The binder covers a largely hydrophobic stretch of strands and adjoining loops on nuclear receptor 2C2-associated protein from Mortierellaceae. It is a 94-residue minibinder, and its second strand pairs with a target strand while its helices gather around a neighboring loop. Nothing here has been made or tested, so all structures and binding effects are predictions.

Target: MTSLLNTDCRIKVSSVLNRETALYGKQFLTDDSEETCWNSESGSPQFIVMDFGRKVQVETIQLMFQGGFQVPETQGMTTSRVKIIFESSTDFFGRITIYKLDILGHDV

Starting binder: PPLLAGSTQTLTIRPPTPAGEEEGEGEVLEIIIRQTPEFPPGVTEADVVAVAEAKMAAYRAAVAASEEEVDEEEVEAFLQAKFERWMRLYRAQQ

Mutations are always on the binder. Each variant is built from and compared with the working design, meaning the best one so far.

I13F+K55R changes Ile13, which lies against target Met77 from the first strand, and Lys55, which reaches target Phe92 and Phe93 from the first helix. With both in place, predicted engagement is worse than for the working design. Phe13 moves to a patch including target Val58, Ile61 and Thr74, while Arg55 keeps only Phe92. Either change could be responsible.

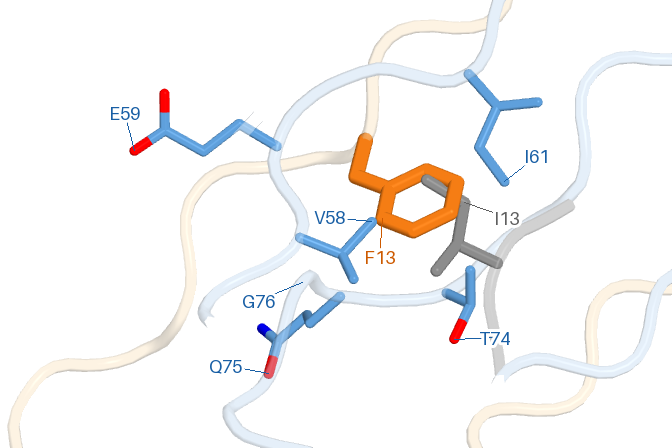
I13F near target Val58, Ile61 and Thr74, with the old binder laid onto the new pose (old side chain gray, new orange, target blue). Dashes in these pictures mark polar contacts in a single prediction; a bond that most other predictions lack is treated as absent in the text.

Q9L replaces a first-strand glutamine touching target Phe69. It is expected to leave the complex about as strong. Leu9 adds target Leu63 and Phe65, including a backbone hydrogen bond to Leu63, but these bring no clear benefit, so Gln9 stays.

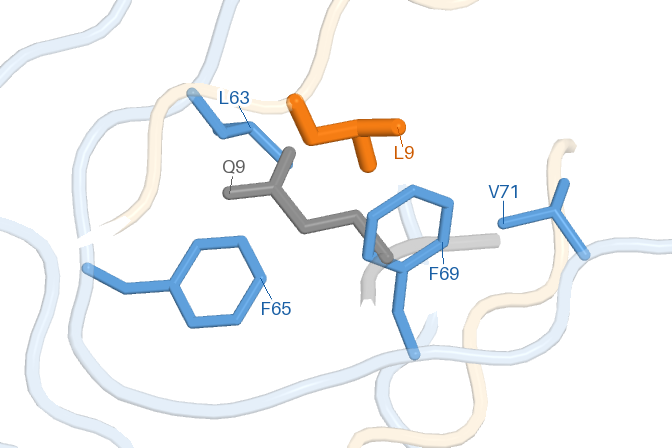
Q9L near target Leu63, Phe65 and Phe69, with the old binder laid onto the new pose.

L29N+A52L alters second-strand Leu29, nestled among target Val58, Thr74, Met77, Thr79 and Val82, and first-helix Ala52, which touches target Phe92. Carrying these, the binder is predicted to bind far worse. The pose shifts, and Asn29 keeps the backbone pairing and hydrogen-bonds to Thr79 but loses Val58, Thr74 and Val82. A polar amide probably suits this greasy pocket poorly, though Leu52, still against Phe92, may contribute.

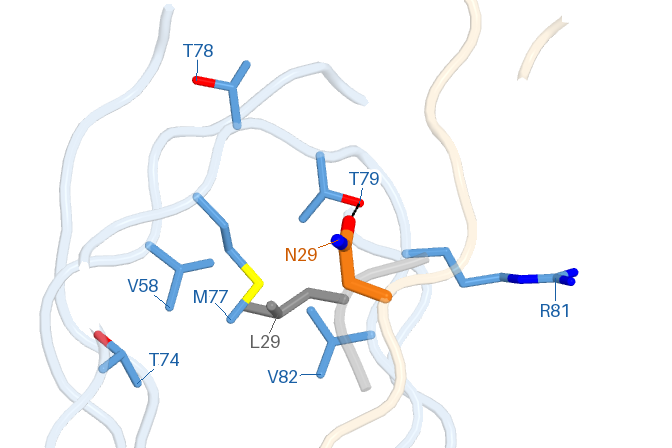
L29N among target Val58, Thr74, Met77, Thr79 and Val82.

R34F+K82R changes second-strand Arg34, salt-bridged to target Glu87, and second-helix Lys82, which lies against target Phe92 and Phe93. In the model, the result is probably no different a binder. Phe34 touches Glu87 without the charge pairing, and Arg82 adds a hydrogen bond to the Phe92 backbone. A loss and a gain may cancel, and neither mutation is kept.

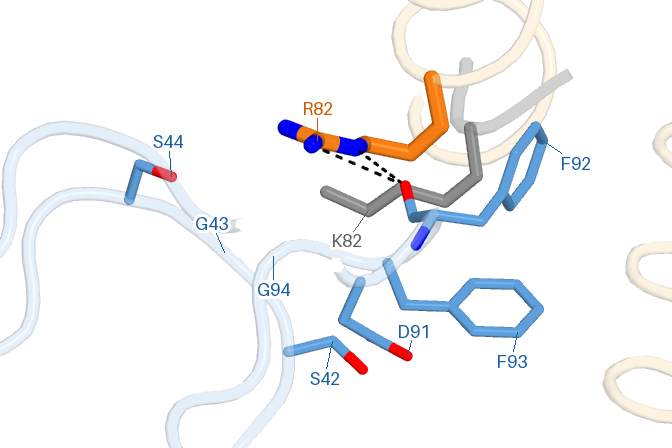
K82R beside target Asp91, Phe92 and Phe93.

I31D replaces a second-strand residue that touches target Ile61 and pairs with the backbone of target Lys83 and Ile85. Predicted affinity drops sharply. The model cannot place the binder reliably, likely because burying a charge is costly and aspartate is a poor strand former.

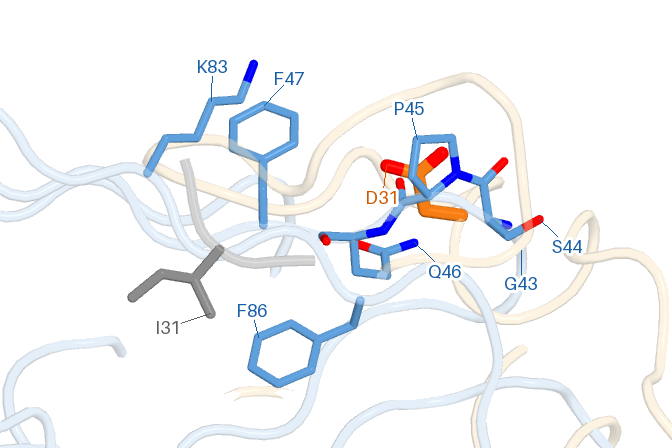
I31D laid onto the earlier design's pose, with target residues including Phe47, Lys83 and Phe86.

V28Y+F78H involves loop residue Val28, against target Arg81, and second-helix Phe78, against target Phe93. The computed call is neutral. Tyr28 also reaches target Val49 and Lys83, while His78 only grazes Phe93. Both changes may be minor, or they may offset each other, and the working design stands.

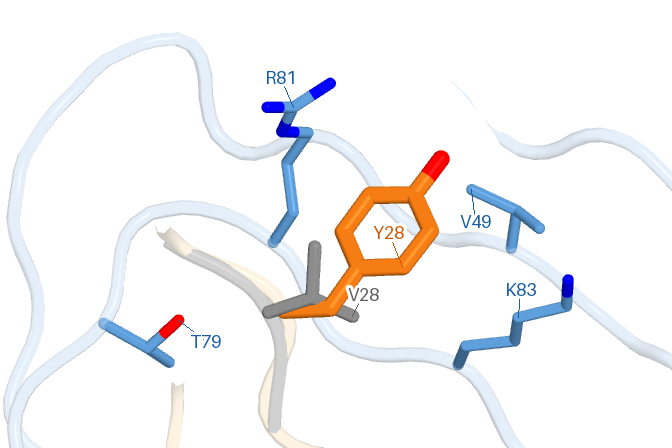
V28Y near target Val49, Arg81 and Lys83.

E25M+R34Q removes loop residue Glu25, salt-bridged to target Lys55, along with Arg34, the partner of target Glu87. With these in place, the target is engaged less well in the model. Met25 merely brushes target Thr78, while Gln34 hydrogen-bonds to Glu87 and the backbone of target Gln70. Losing the charge pairs is a plausible cause, though their shares are unknown.

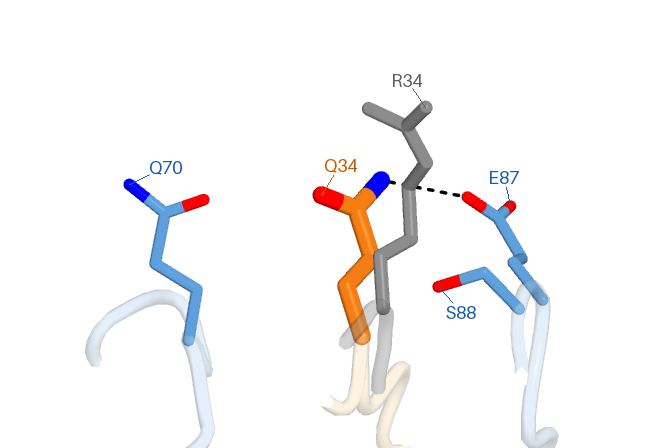
R34Q with target Gln70, Glu87 and Ser88.

T10E+Y90W changes Thr10 in the first strand and Tyr90 in the second helix, neither in steady contact with the target. The pair is expected to strengthen the complex, and it becomes the working design. The new side chains also stay clear of the target. Binder Glu27 gains a backbone hydrogen bond to target Ser80, but neutral R34F+K82R had that too, so the contacts do not explain the improvement.

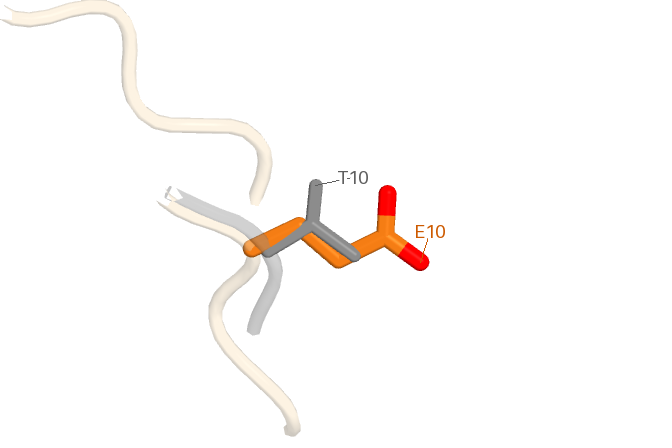
T10E, with no target residue close enough to draw.

R34P substitutes proline for the arginine paired with target Glu87. Carrying it, the binder is predicted to bind worse. The pose shifts, Pro34 bonds through its backbone to target Ser88, and binder Ile13, Pro15 and Pro16 all leave target Met77. Proline has neither a charge nor a backbone NH, so it may distort the strand as well as removing the salt bridge.

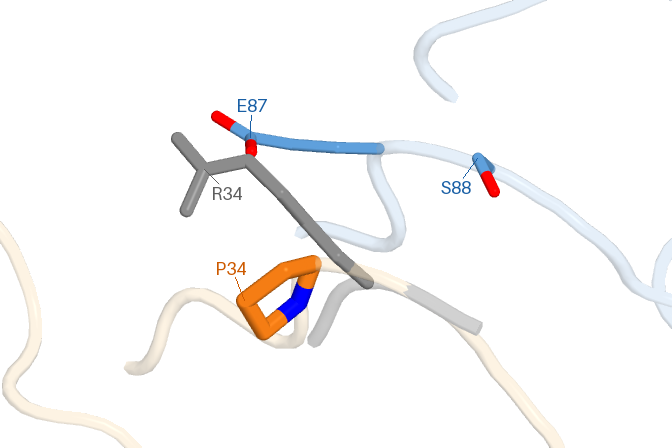
R34P beside target Glu87 and Ser88.

A52L+R85Q changes Ala52, against target Phe92, and second-helix Arg85, which hydrogen-bonds to the backbone of target Ser89, Asp91 and Phe92. The modelled binder is probably weaker than the working design. Leu52 still touches Phe92, but Gln85 makes no lasting contact. Glutamine may be too short to reach the loop's carbonyls, although the leucine could also be at fault.

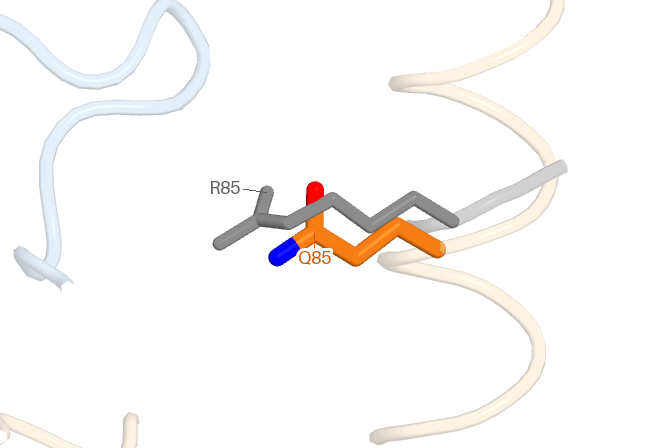
R85Q, with the old binder laid onto the new pose and no target residue close enough to draw.

R34M puts an uncharged chain in place of the arginine that meets target Glu87. Predicted affinity goes down. Met34 still touches Glu87, but the pose shifts and binder Ile31 loses target Ile84. This single mutation suggests the salt bridge helps, though the neutral R34F+K82R result shows it is not indispensable.

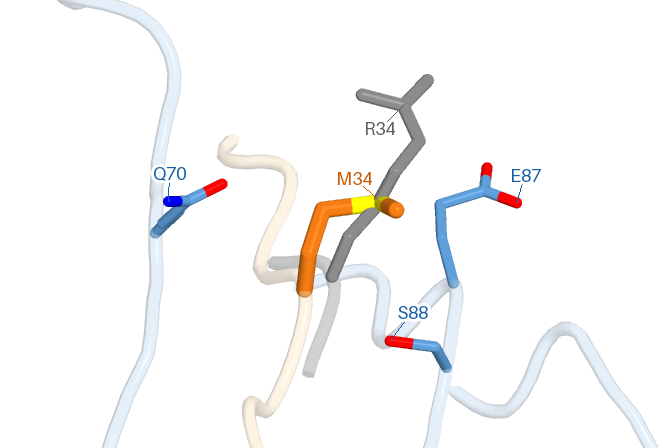
R34M with target Gln70, Glu87 and Ser88.

I33R+K55L changes second-strand Ile33, which rests against target Ile84 and Phe86, and Lys55, which contacts target Phe92 and Phe93. The computed verdict is strongly unfavorable. No dependable arrangement of the complex emerges. A charge on the strand's hydrophobic face is the likelier cause, by analogy with I31D, but it is not isolated here.

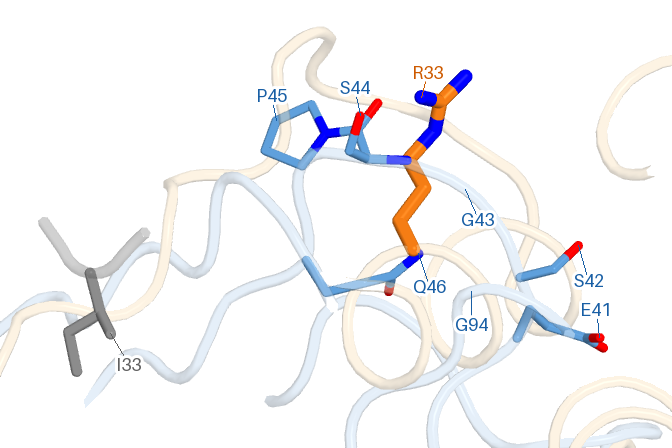
I33R laid onto the earlier design's pose, with target residues including Glu41, Ser42 and Gln46.

E25D+A52Q alters Glu25, by now only brushing target Arg81, and Ala52, next to target Phe92. With these in place, predicted engagement is far worse. Asp25 forms a salt bridge with Arg81, but Gln52 hardly reaches Phe92, and binder Arg85 loses its bond to target Asp91. A polar side chain beside the aromatic ring may disturb this region, though Asp25 cannot be cleared.

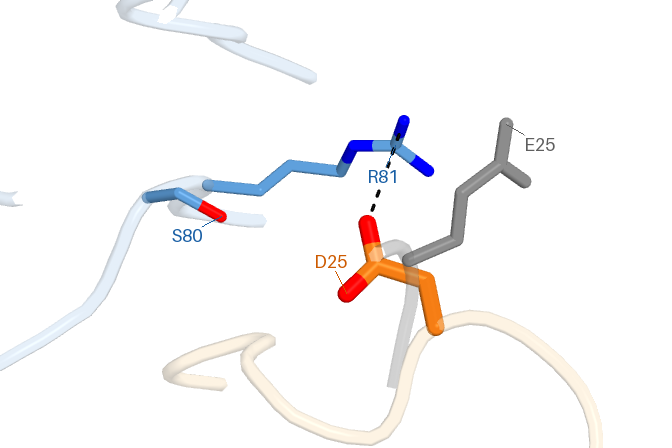
E25D near target Ser80 and Arg81.

P15S replaces a loop proline lying against target Met77. It is expected to leave the strength of the complex essentially unchanged. Ser15 only skims Met77, suggesting this contact contributes little, and the mutation is not carried forward.

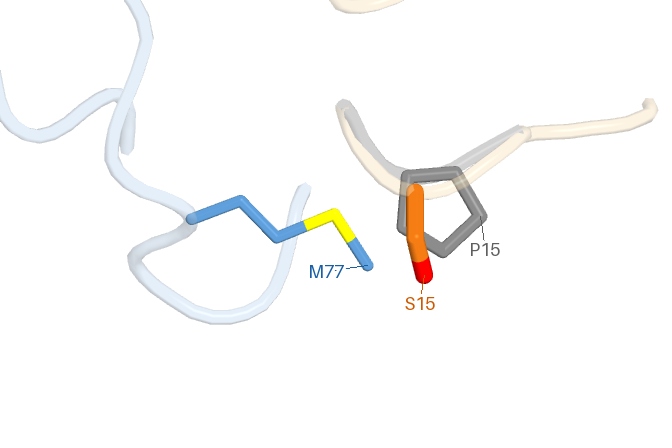
P15S beside target Met77.

F78V+R85E changes Phe78, against target Phe93, and Arg85, bonded to the backbone of the same target loop. Carrying these, the binder is predicted to bind far worse. Neither new residue holds a steady contact, and binder Lys55 loses Phe93. Valine is probably too small to reach the ring, and glutamate cannot donate hydrogen bonds to carbonyls and may repel target Asp91.

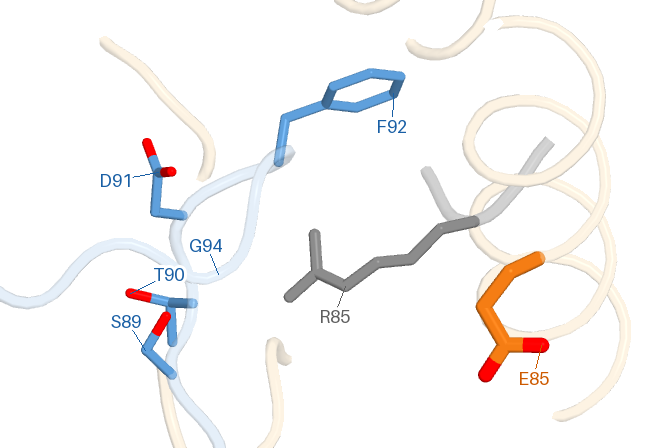
R85E near target Ser89, Asp91 and Phe92.

E30M+K55R changes second-strand Glu30, in light contact with target Lys83 and Ile85, and Lys55, against target Phe92 and Phe93. The result is probably a weaker binder in the model. Met30 remains marginal, Arg55 again keeps only Phe92, and binder Arg34 loses its salt bridge. Both variants containing K55R fare worse, which casts suspicion on it without isolating it.

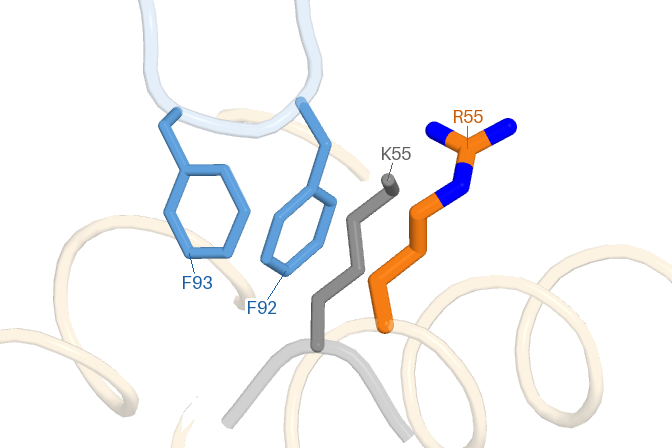
K55R beside target Phe92 and Phe93.

L4N+L29F changes loop residue Leu4, which just skims target Thr90, and Leu29, in its pocket of target Val58, Thr74, Thr79 and Val82. Predicted affinity falls. Asn4 has no steady partner, while Phe29 keeps the backbone pairing but trades Val58 for target Met77. The ring may fit less well than leucine, although Asn4 could share the blame.

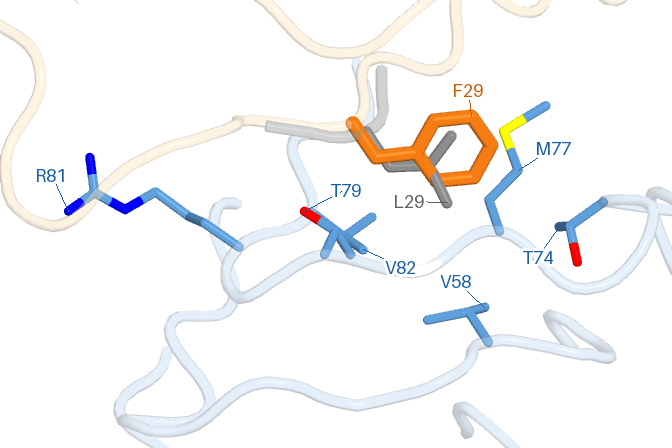
L29F among target Val58, Thr74, Met77, Thr79 and Val82.

K82A shortens the lysine lying against target Phe92 and Phe93. The computed call is favorable, and this becomes the working design. Ala82 keeps Phe92, and binder Leu79 now reaches Phe93. Removing a long, charged chain, whether lysine or the similarly bulky arginine, plausibly lets the helix settle more comfortably against the rings.

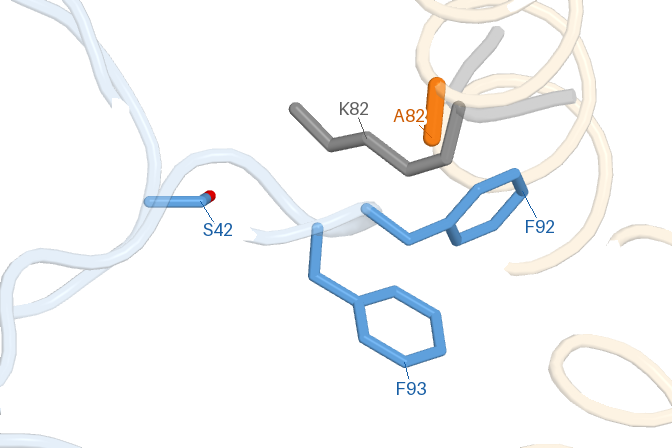
K82A with target Ser42, Phe92 and Phe93.

The best design overall is T10E+Y90W+K82A, with a confidently modelled interface and far better predicted binding than the start.

Final binder: PPLLAGSTQELTIRPPTPAGEEEGEGEVLEIIIRQTPEFPPGVTEADVVAVAEAKMAAYRAAVAASEEEVDEEEVEAFLQAAFERWMRLWRAQQ

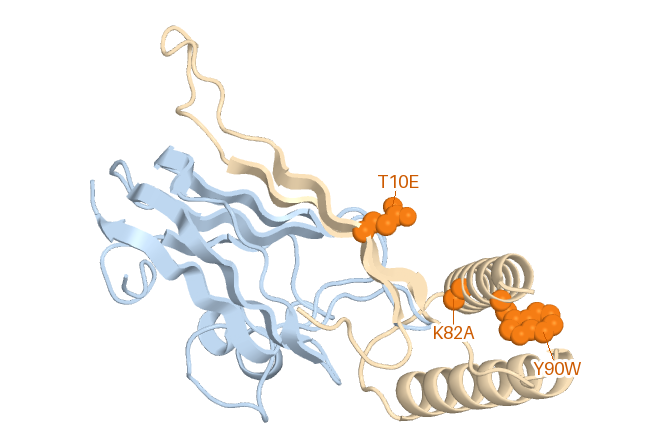
The final complex, with the target pale blue, the binder pale orange and side chains that differ from the start as orange spheres.

For this target, the predictions favor a binder strand paired with the backbone from target Arg81 to Glu87, presenting aliphatic side chains on one face. That means Leu29 in the pocket around target Val58 and Val82, Ile31 against target Ile61 and Ile84, and Ile33 against target Ile84 and Phe86. Variants with polar or charged residues at these positions fare far worse, though only I31D appears alone. At binder position 34, arginine facing target Glu87 is preferred to methionine or proline.

Around target Phe92 and Phe93, the predictions favor a small residue at binder position 82 and an arginine at 85 to bond with the loop's backbone. On evidence from paired mutations only, they also favor keeping binder Ala52, Lys55 and a ring at 78, and avoiding an acid at 85. Binder positions 9 and 15 look tolerant, and Glu10 with Trp90 is worth keeping despite lying off the interface. Extra contacts alone are a poor guide to predicted binding.